Scientist: A tyrosine stands out on one strand of this target, a bacterial DUF3850 domain-containing protein, just past a loop carrying two glutamates. Our binder is a nanobody, numbered sequentially along its chain.

The target sequence is MIHKLKTYPEYFSEVCTGKKSFEIRENDRCFKVGDTLLLQEFLPEEGSYTGRVVERKVSYITDYAQQENYVVMAIV

The starting nanobody is QVQLVESGGGLVQPGGSLRLSCAASGFTMSKNTNSWVRQAPGEGFEWVSSINKKGRVLDGDSAKGRFTTSRDDAKNTLYLQMSNLQPEDTGVYYCATDTRRGKYDPEMSWGQGTQVTVSS

Folding the sequences together gives this model.
Amino acid sequence: MIHKLKTYPEYFSEVCTGKKSFEIRENDRCFKVGDTLLLQEFLPEEGSYTGRVVERKVSYITDYAQQENYVVMAIV
Amino acid sequence: QVQLVESGGGLVQPGGSLRLSCAASGFTMSKNTNSWVRQAPGEGFEWVSSINKKGRVLDGDSAKGRFTTSRDDAKNTLYLQMSNLQPEDTGVYYCATDTRRGKYDPEMSWGQGTQVTVSS
Repeated sequence: MIHKLKTYPEYFSEVCTGKKSFEIRENDRCFKVGDTLLLQEFLPEEGSYTGRVVERKVSYITDYAQQENYVVMAIV
Repeated sequence: QVQLVESGGGLVQPGGSLRLSCAASGFTMSKNTNSWVRQAPGEGFEWVSSINKKGRVLDGDSAKGRFTTSRDDAKNTLYLQMSNLQPEDTGVYYCATDTRRGKYDPEMSWGQGTQVTVSS
């Protein structure tokens, strides 16, 4: 399954460098291990995408100690 | 309805050239940023280039020096001129753009892609 996700520029950059290897999201998409995340760089002030994208895979998911309906995903 | 249709892909020898087109309907491309994204066999998506509302192009590493992105506003069409193609450029090339329809949340729309194959 491929999930297309809005990602703010500061987080997008950190994912691209590999420093940010996780995503915390409301699980409204039924994320599963092995799914692909297509992170799409988005400018919230302009309400528009920059056109940059990066792909990652979900390697692990947990909802431990999260707010209801939120998950932490390890991404590779 | 919003549509993006890529064309111009094909089989080409190493060192060859291709010009890809992305014809848009149902929205105006020049009101938003437009992008080329590619996916090699068995690989993830790779951003190739983008062109903004004012026509400024930003190239990814794979495009620098070899690919030229342009847009014809009168034809509502995005182009990718590729030169000096190598086997590593083989893949499906997608046109993607923010299509912002009415009161909907912004969404990146993608075409179905056009296949580029570089092999001897």

Colleague: That tyrosine is the target's Tyr49. All the structures here are computer models, and the binding effects are predicted from them, not measured. The starting nanobody has no convincingly modelled position on the target.

Scientist: Explain what p.Asp98Ser, in the nanobody's CDR3 loop, does to binding.

Colleague: It greatly enhances predicted binding. The nanobody now settles into a definite position, with Ser98 hydrogen-bonding to the backbone of target Tyr49 and resting against that residue. A small, neutral hydroxyl probably suits this spot better than a carboxylate, which is costly to bury. This mutant becomes the current lead.

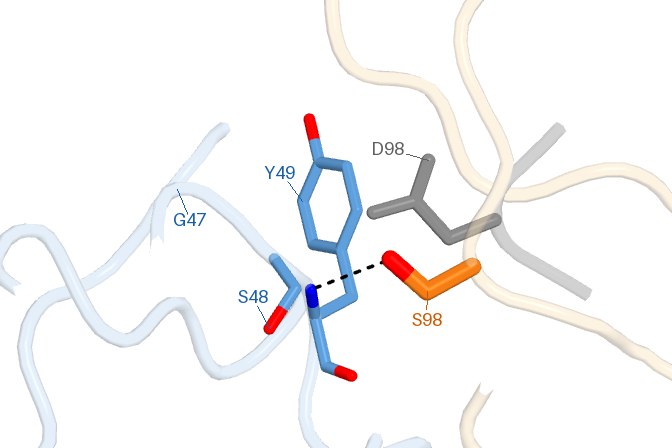
The p.Asp98Ser swap near target Gly47, Ser48 and Tyr49, with the old side chain gray, the new one orange and target residues blue. Dashes in these pictures mark polar contacts in a single prediction; a bond that most other predictions lack is treated as absent in the text.

Scientist: With p.Arg100Lys, also in CDR3, is binding tightened or loosened?

Colleague: Seemingly neither, in the prediction. Arginine and lysine both just graze target Gly47, so trading one long, positive side chain for another changes little. Arg100 stays.

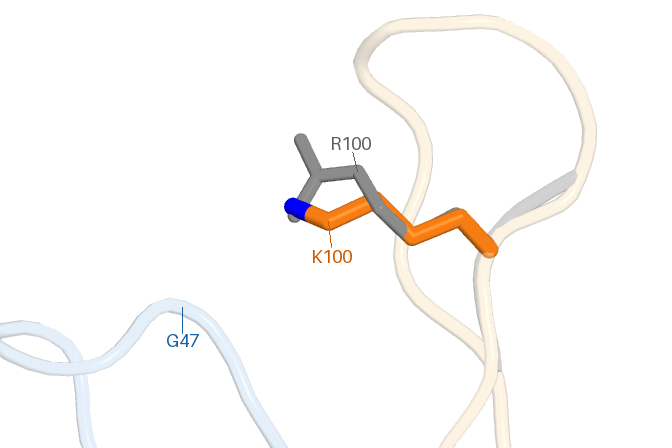
The p.Arg100Lys swap beside target Gly47.

Scientist: Is p.Tyr104Leu, further along that loop, a downgrade from the current lead?

Colleague: No, essentially a lateral move in predicted binding. Neither residue makes lasting contact with the target, so the aromatic ring appears to contribute little there. We keep Tyr104.

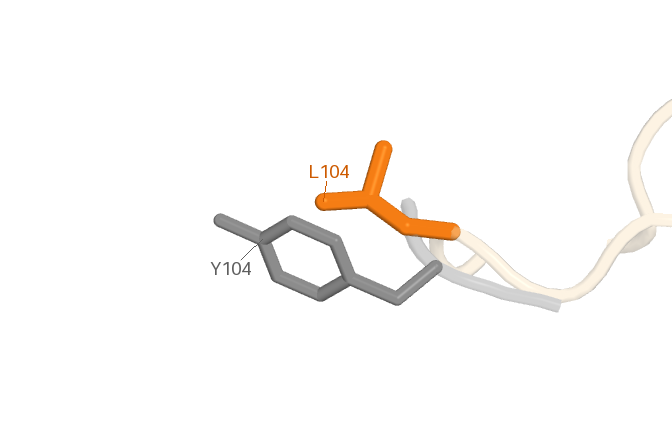
The p.Tyr104Leu swap, with no target residue near enough to draw.

Scientist: What does p.Met108Glu do, toward the end of CDR3?

Colleague: It severely impairs predicted binding. Met108 lies against target Gln40, Tyr49, Gly51 and Val53, and with glutamate the complex has no reliable arrangement. A flexible, greasy side chain can mould itself to that patch, whereas a charged one would presumably give up water for little return. Methionine stays.

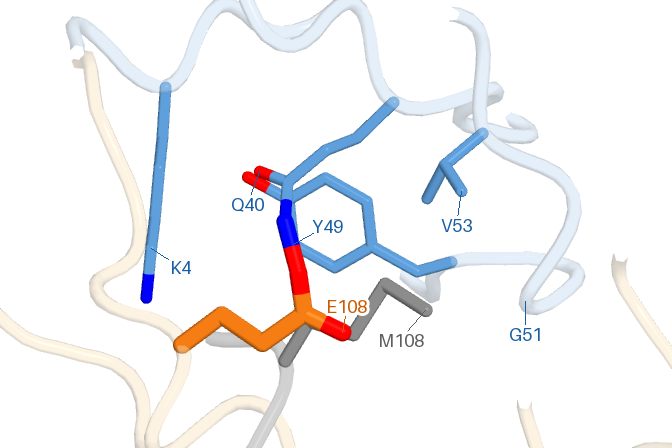
The p.Met108Glu swap among target Lys4, Gln40, Tyr49, Gly51 and Val53.

Scientist: Does p.Pro106Leu in CDR3 tighten or loosen binding?

Colleague: It loosens it, by the look of the model. Proline sits against target Phe42, and leucine reaches both Phe42 and Gly47. Binder Ser35 gains a hydrogen bond to the target's Thr50 backbone, and binder Trp47 meets target Gly51. However, binder Val37 leaves target Val53, and Ser98 stops packing against Tyr49. The extra bulk may shift the nanobody off more useful contacts, so the swap is dropped.

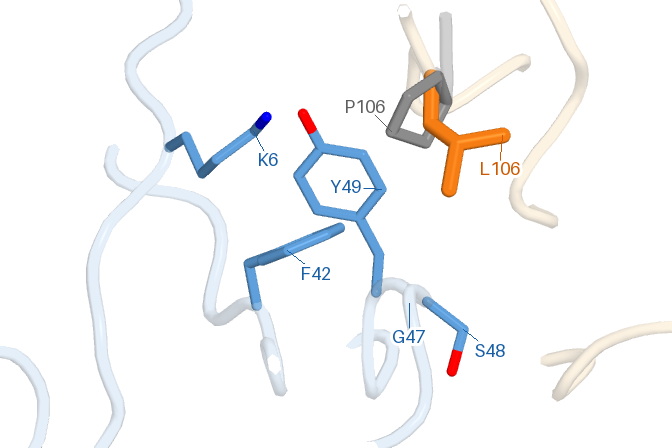
The p.Pro106Leu swap with target Lys6, Phe42, Gly47, Ser48 and Tyr49.

Scientist: Should we consider p.Ser35Pro, in CDR1, a downgrade?

Colleague: Yes, a steep predicted downgrade. Ser35 nestles against target Gly51, while the proline mutant finds no dependable placement. Proline removes both a hydroxyl and a backbone NH, and its ring may strain the local structure. Serine is retained.

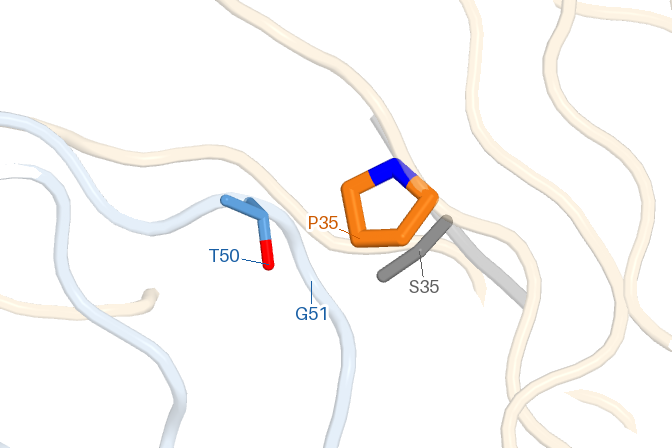
The p.Ser35Pro swap next to target Thr50 and Gly51.

Scientist: Back in CDR3, explain the effect of p.Ser98Ile.

Colleague: It sharply impairs predicted binding. Serine's hydrogen bond and snug fit at target Tyr49 give way to a complex with no settled geometry. Isoleucine's side chain cannot hydrogen-bond and is probably too bulky so close to the target's backbone. Ser98 stays.

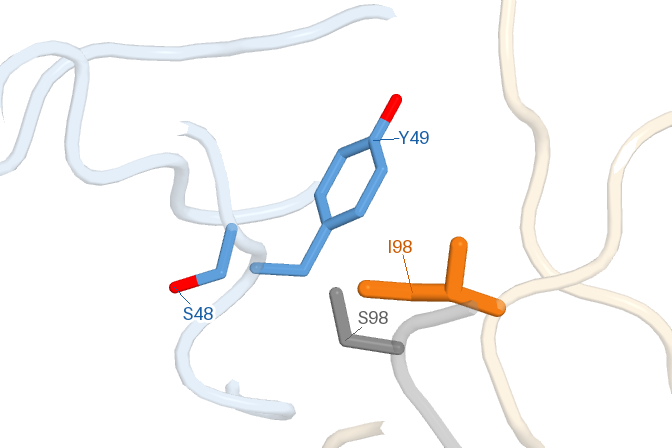
The p.Ser98Ile swap near target Ser48 and Tyr49.

Scientist: With p.Ser50Thr in CDR2, is the grip tighter or looser?

Colleague: Apparently neither, as modelled. Binder Ser50 hydrogen-bonds to the backbone of target Thr50, whereas threonine only brushes target Thr50, Gly51 and Arg52. Meanwhile, binder Ser35 gains a hydrogen bond to the Gly51 backbone, which may compensate. The current lead is unchanged.

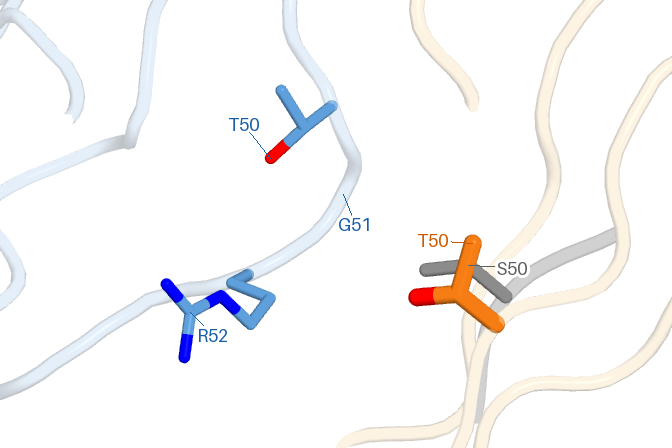
The p.Ser50Thr swap facing target Thr50, Gly51 and Arg52.

Scientist: Would p.Leu58Arg, also in CDR2, count as a downgrade?

Colleague: No, the prediction is about level. Leucine has no consistent contact with the target, and arginine brings a positive charge close to target Arg52. Like charges repel, but surrounding water may soften the effect here. Leu58 remains.

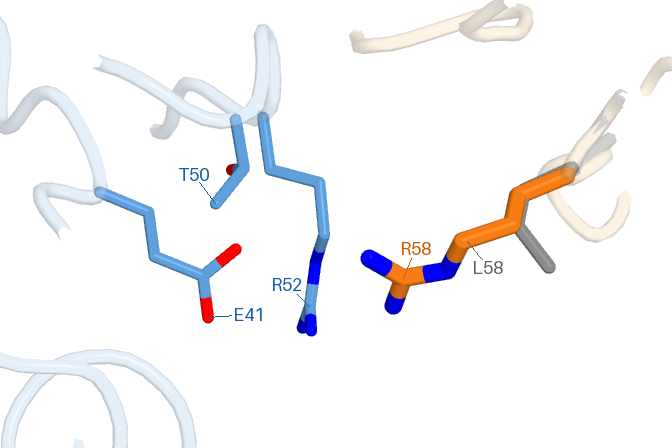
The p.Leu58Arg swap with target Glu41, Thr50 and Arg52.

Scientist: What does p.Ser98Gly in CDR3 do to binding?

Colleague: It impairs predicted binding. Glycine keeps neither serine's hydrogen bond nor its packing at target Tyr49. Binder Ser50 also loses its bond to the target's Thr50 backbone, though Ser35 gains one to Gly51. Smallness alone seems insufficient, and the hydroxyl probably matters. We keep serine.

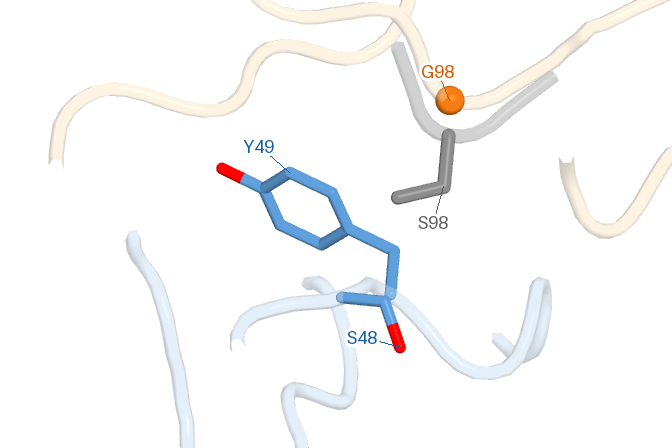
The p.Ser98Gly swap beside target Ser48 and Tyr49.

Scientist: With p.Pro106Ala in CDR3, is binding tightened or loosened?

Colleague: Tightened, by the look of the model. Where proline leaned on target Phe42, alanine leans on Tyr49. Binder Asp105 forms a salt bridge with target Lys6, and binder Trp47 meets target Gly51, although Ser35 eases off Gly51 and Met108 off Val53. A small residue without proline's ring may let the loop reseat itself in a way leucine does not. This mutant, with Ser98 and Ala106, is now the current lead.

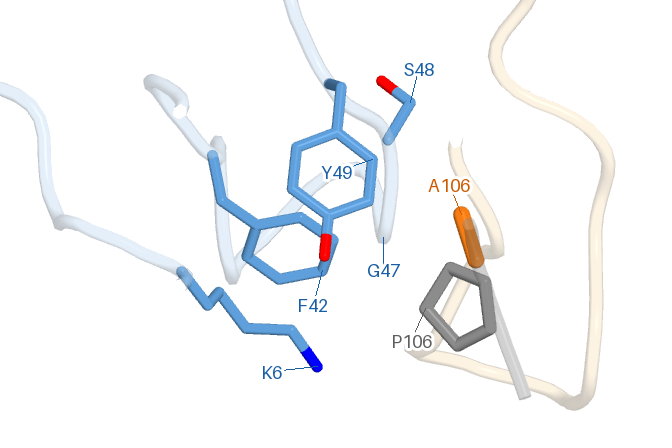
The p.Pro106Ala swap amid target Lys6, Phe42, Gly47, Ser48 and Tyr49.

Scientist: Is p.Ser98Lys, in the same loop, a step down from that?

Colleague: Yes, a large predicted step down. Serine's contacts with target Tyr49 disappear along with any trustworthy placement of the nanobody. Lysine is long and charged, likely a poor match for a cramped spot against backbone. Ser98 stays.

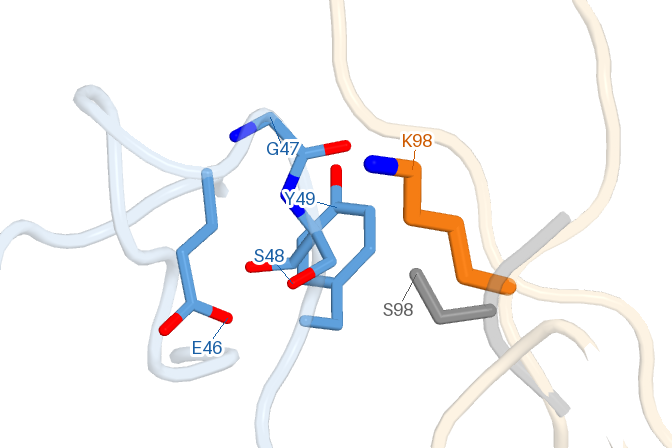
The p.Ser98Lys swap, overlaid on the earlier design's pose, with target Glu46, Gly47, Ser48 and Tyr49.

Scientist: Explain how p.Asp105Glu in CDR3 affects binding.

Colleague: It weakens predicted binding. Aspartate pairs with target Lys6, but glutamate merely skims target Gly47, and new packing of Ser98 against target Ser48 does not make up the difference. The charge is identical, so the extra methylene probably misplaces the carboxylate. Asp105 is kept.

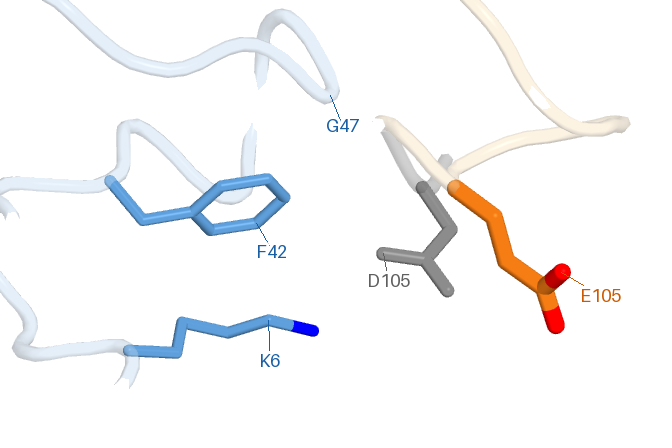
The p.Asp105Glu swap near target Lys6, Phe42 and Gly47.

Scientist: Now that Ala106 is present, does p.Ser35Pro in CDR1 tighten or loosen things?

Colleague: It loosens them, according to the prediction, though less drastically than before. Serine here only lightly touches target Thr50 and Gly51, while proline packs against Gly51. Those contacts don't explain the loss, but proline's backbone constraints might. Ser35 remains.

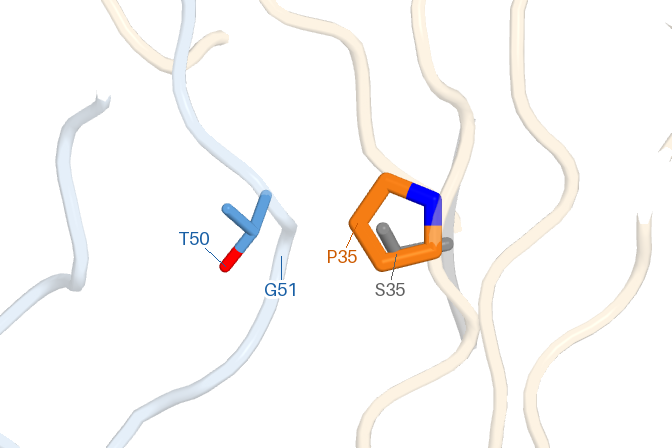
The p.Ser35Pro swap alongside target Thr50 and Gly51.

Scientist: Should p.Asp105Tyr in CDR3 be considered a downgrade?

Colleague: Yes, a predicted downgrade. The salt bridge to target Lys6 goes, and tyrosine finds no stable contact in its place, although binder Met108 regains target Val53. Together with the glutamate result, this suggests that both charge and reach matter here. Aspartate stays.

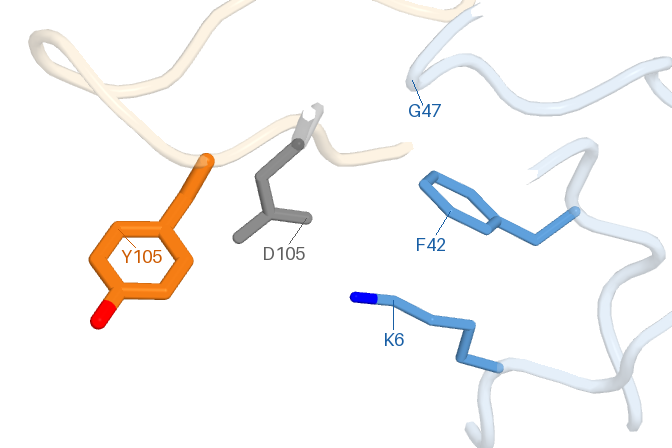
The p.Asp105Tyr swap with target Lys6, Phe42 and Gly47.

Scientist: What does p.Thr33Asn, in CDR1, do to binding?

Colleague: It strongly enhances predicted binding. Threonine simply rests on target Thr50. Asparagine keeps that contact and adds hydrogen bonds to target Glu46, Ser48 and the Tyr49 backbone. Its amide can both donate and accept, which likely suits this polar cluster. Binder Ser35 now packs against target Gly51 and bonds to its backbone, and binder Lys53 lies against Glu46. In exchange, binder Trp47 leaves Gly51 and binder Ser50 loses its backbone bond to Thr50. Asn33 joins Ser98 and Ala106 in the current lead.

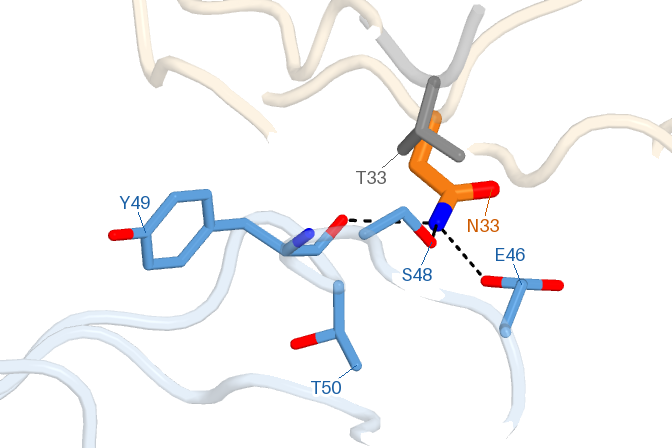
The p.Thr33Asn swap among target Glu46, Ser48, Tyr49 and Thr50.

Scientist: With p.Ser98Thr in CDR3, is binding tighter or looser?

Colleague: Looser, going by the model. Threonine preserves both the hydrogen bond and the packing at target Tyr49. But binder Asn33 loses its bonds to target Glu46 and Ser48, and binder Lys53 no longer packs against Glu46. One added methyl group seems enough to disturb the neighbouring network, so we keep Ser98.

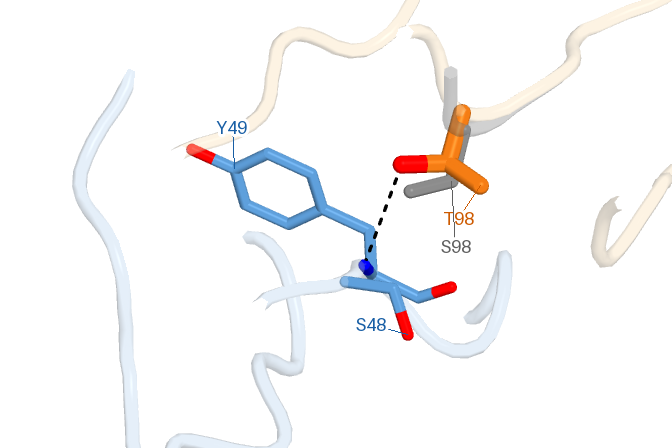
The p.Ser98Thr swap by target Ser48 and Tyr49.

Scientist: Is p.Lys53Arg, in CDR2, a downgrade from the current lead?

Colleague: No, essentially a sideways move in the prediction. Both residues lie against target Glu46 and form a salt bridge with it, so either long, positive side chain appears to serve. Lys53 stays.

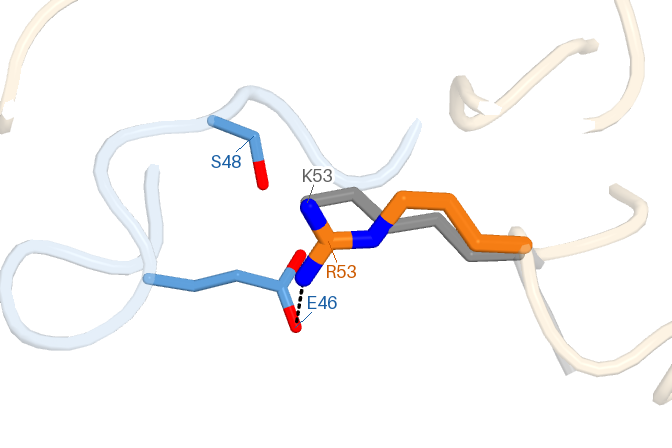
The p.Lys53Arg swap near target Glu46 and Ser48.

Scientist: Which design comes out best overall?

Colleague: The one combining p.Thr33Asn, p.Asp98Ser and p.Pro106Ala. It is predicted to bind far better than the starting nanobody, with a confidently modelled interface.

Its sequence is QVQLVESGGGLVQPGGSLRLSCAASGFTMSKNNNSWVRQAPGEGFEWVSSINKKGRVLDGDSAKGRFTTSRDDAKNTLYLQMSNLQPEDTGVYYCATSTRRGKYDAEMSWGQGTQVTVSS

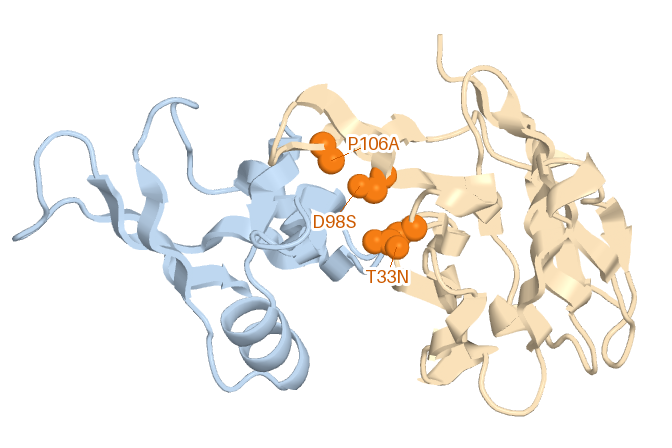
The whole final complex, with the target pale blue, the binder pale orange and side chains that differ from the start as orange spheres.

Scientist: So what does this target want from a binder?

Colleague: The predictions favor compact polar side chains along the target's backbone from Tyr49 to Gly51. On the binder, that means serine at 98, an asparagine at 33 that also reaches target Glu46 and Ser48, and serine at 35. They also favor nonpolar packing around target Tyr49, from a small alanine at 106 and a methionine at 108. Binder framework residues Val37, Phe45 and Trp110 extend that packing across target Leu38 and Val53, binder Trp47 lies on target Arg52, and Phe45's backbone bonds to target Glu55, though no swap probes those positions.

For charge, the models favor aspartate at binder position 105 opposite target Lys6, and lysine or arginine at 53 opposite target Glu46. Binder positions 50, 58, 100 and 104 tolerate the one alternative each receives. The changes to avoid, as predicted, are glutamate at 108, proline at 35, leucine at 106, a longer or uncharged residue at 105, and anything bulkier, charged or lacking the hydroxyl at 98.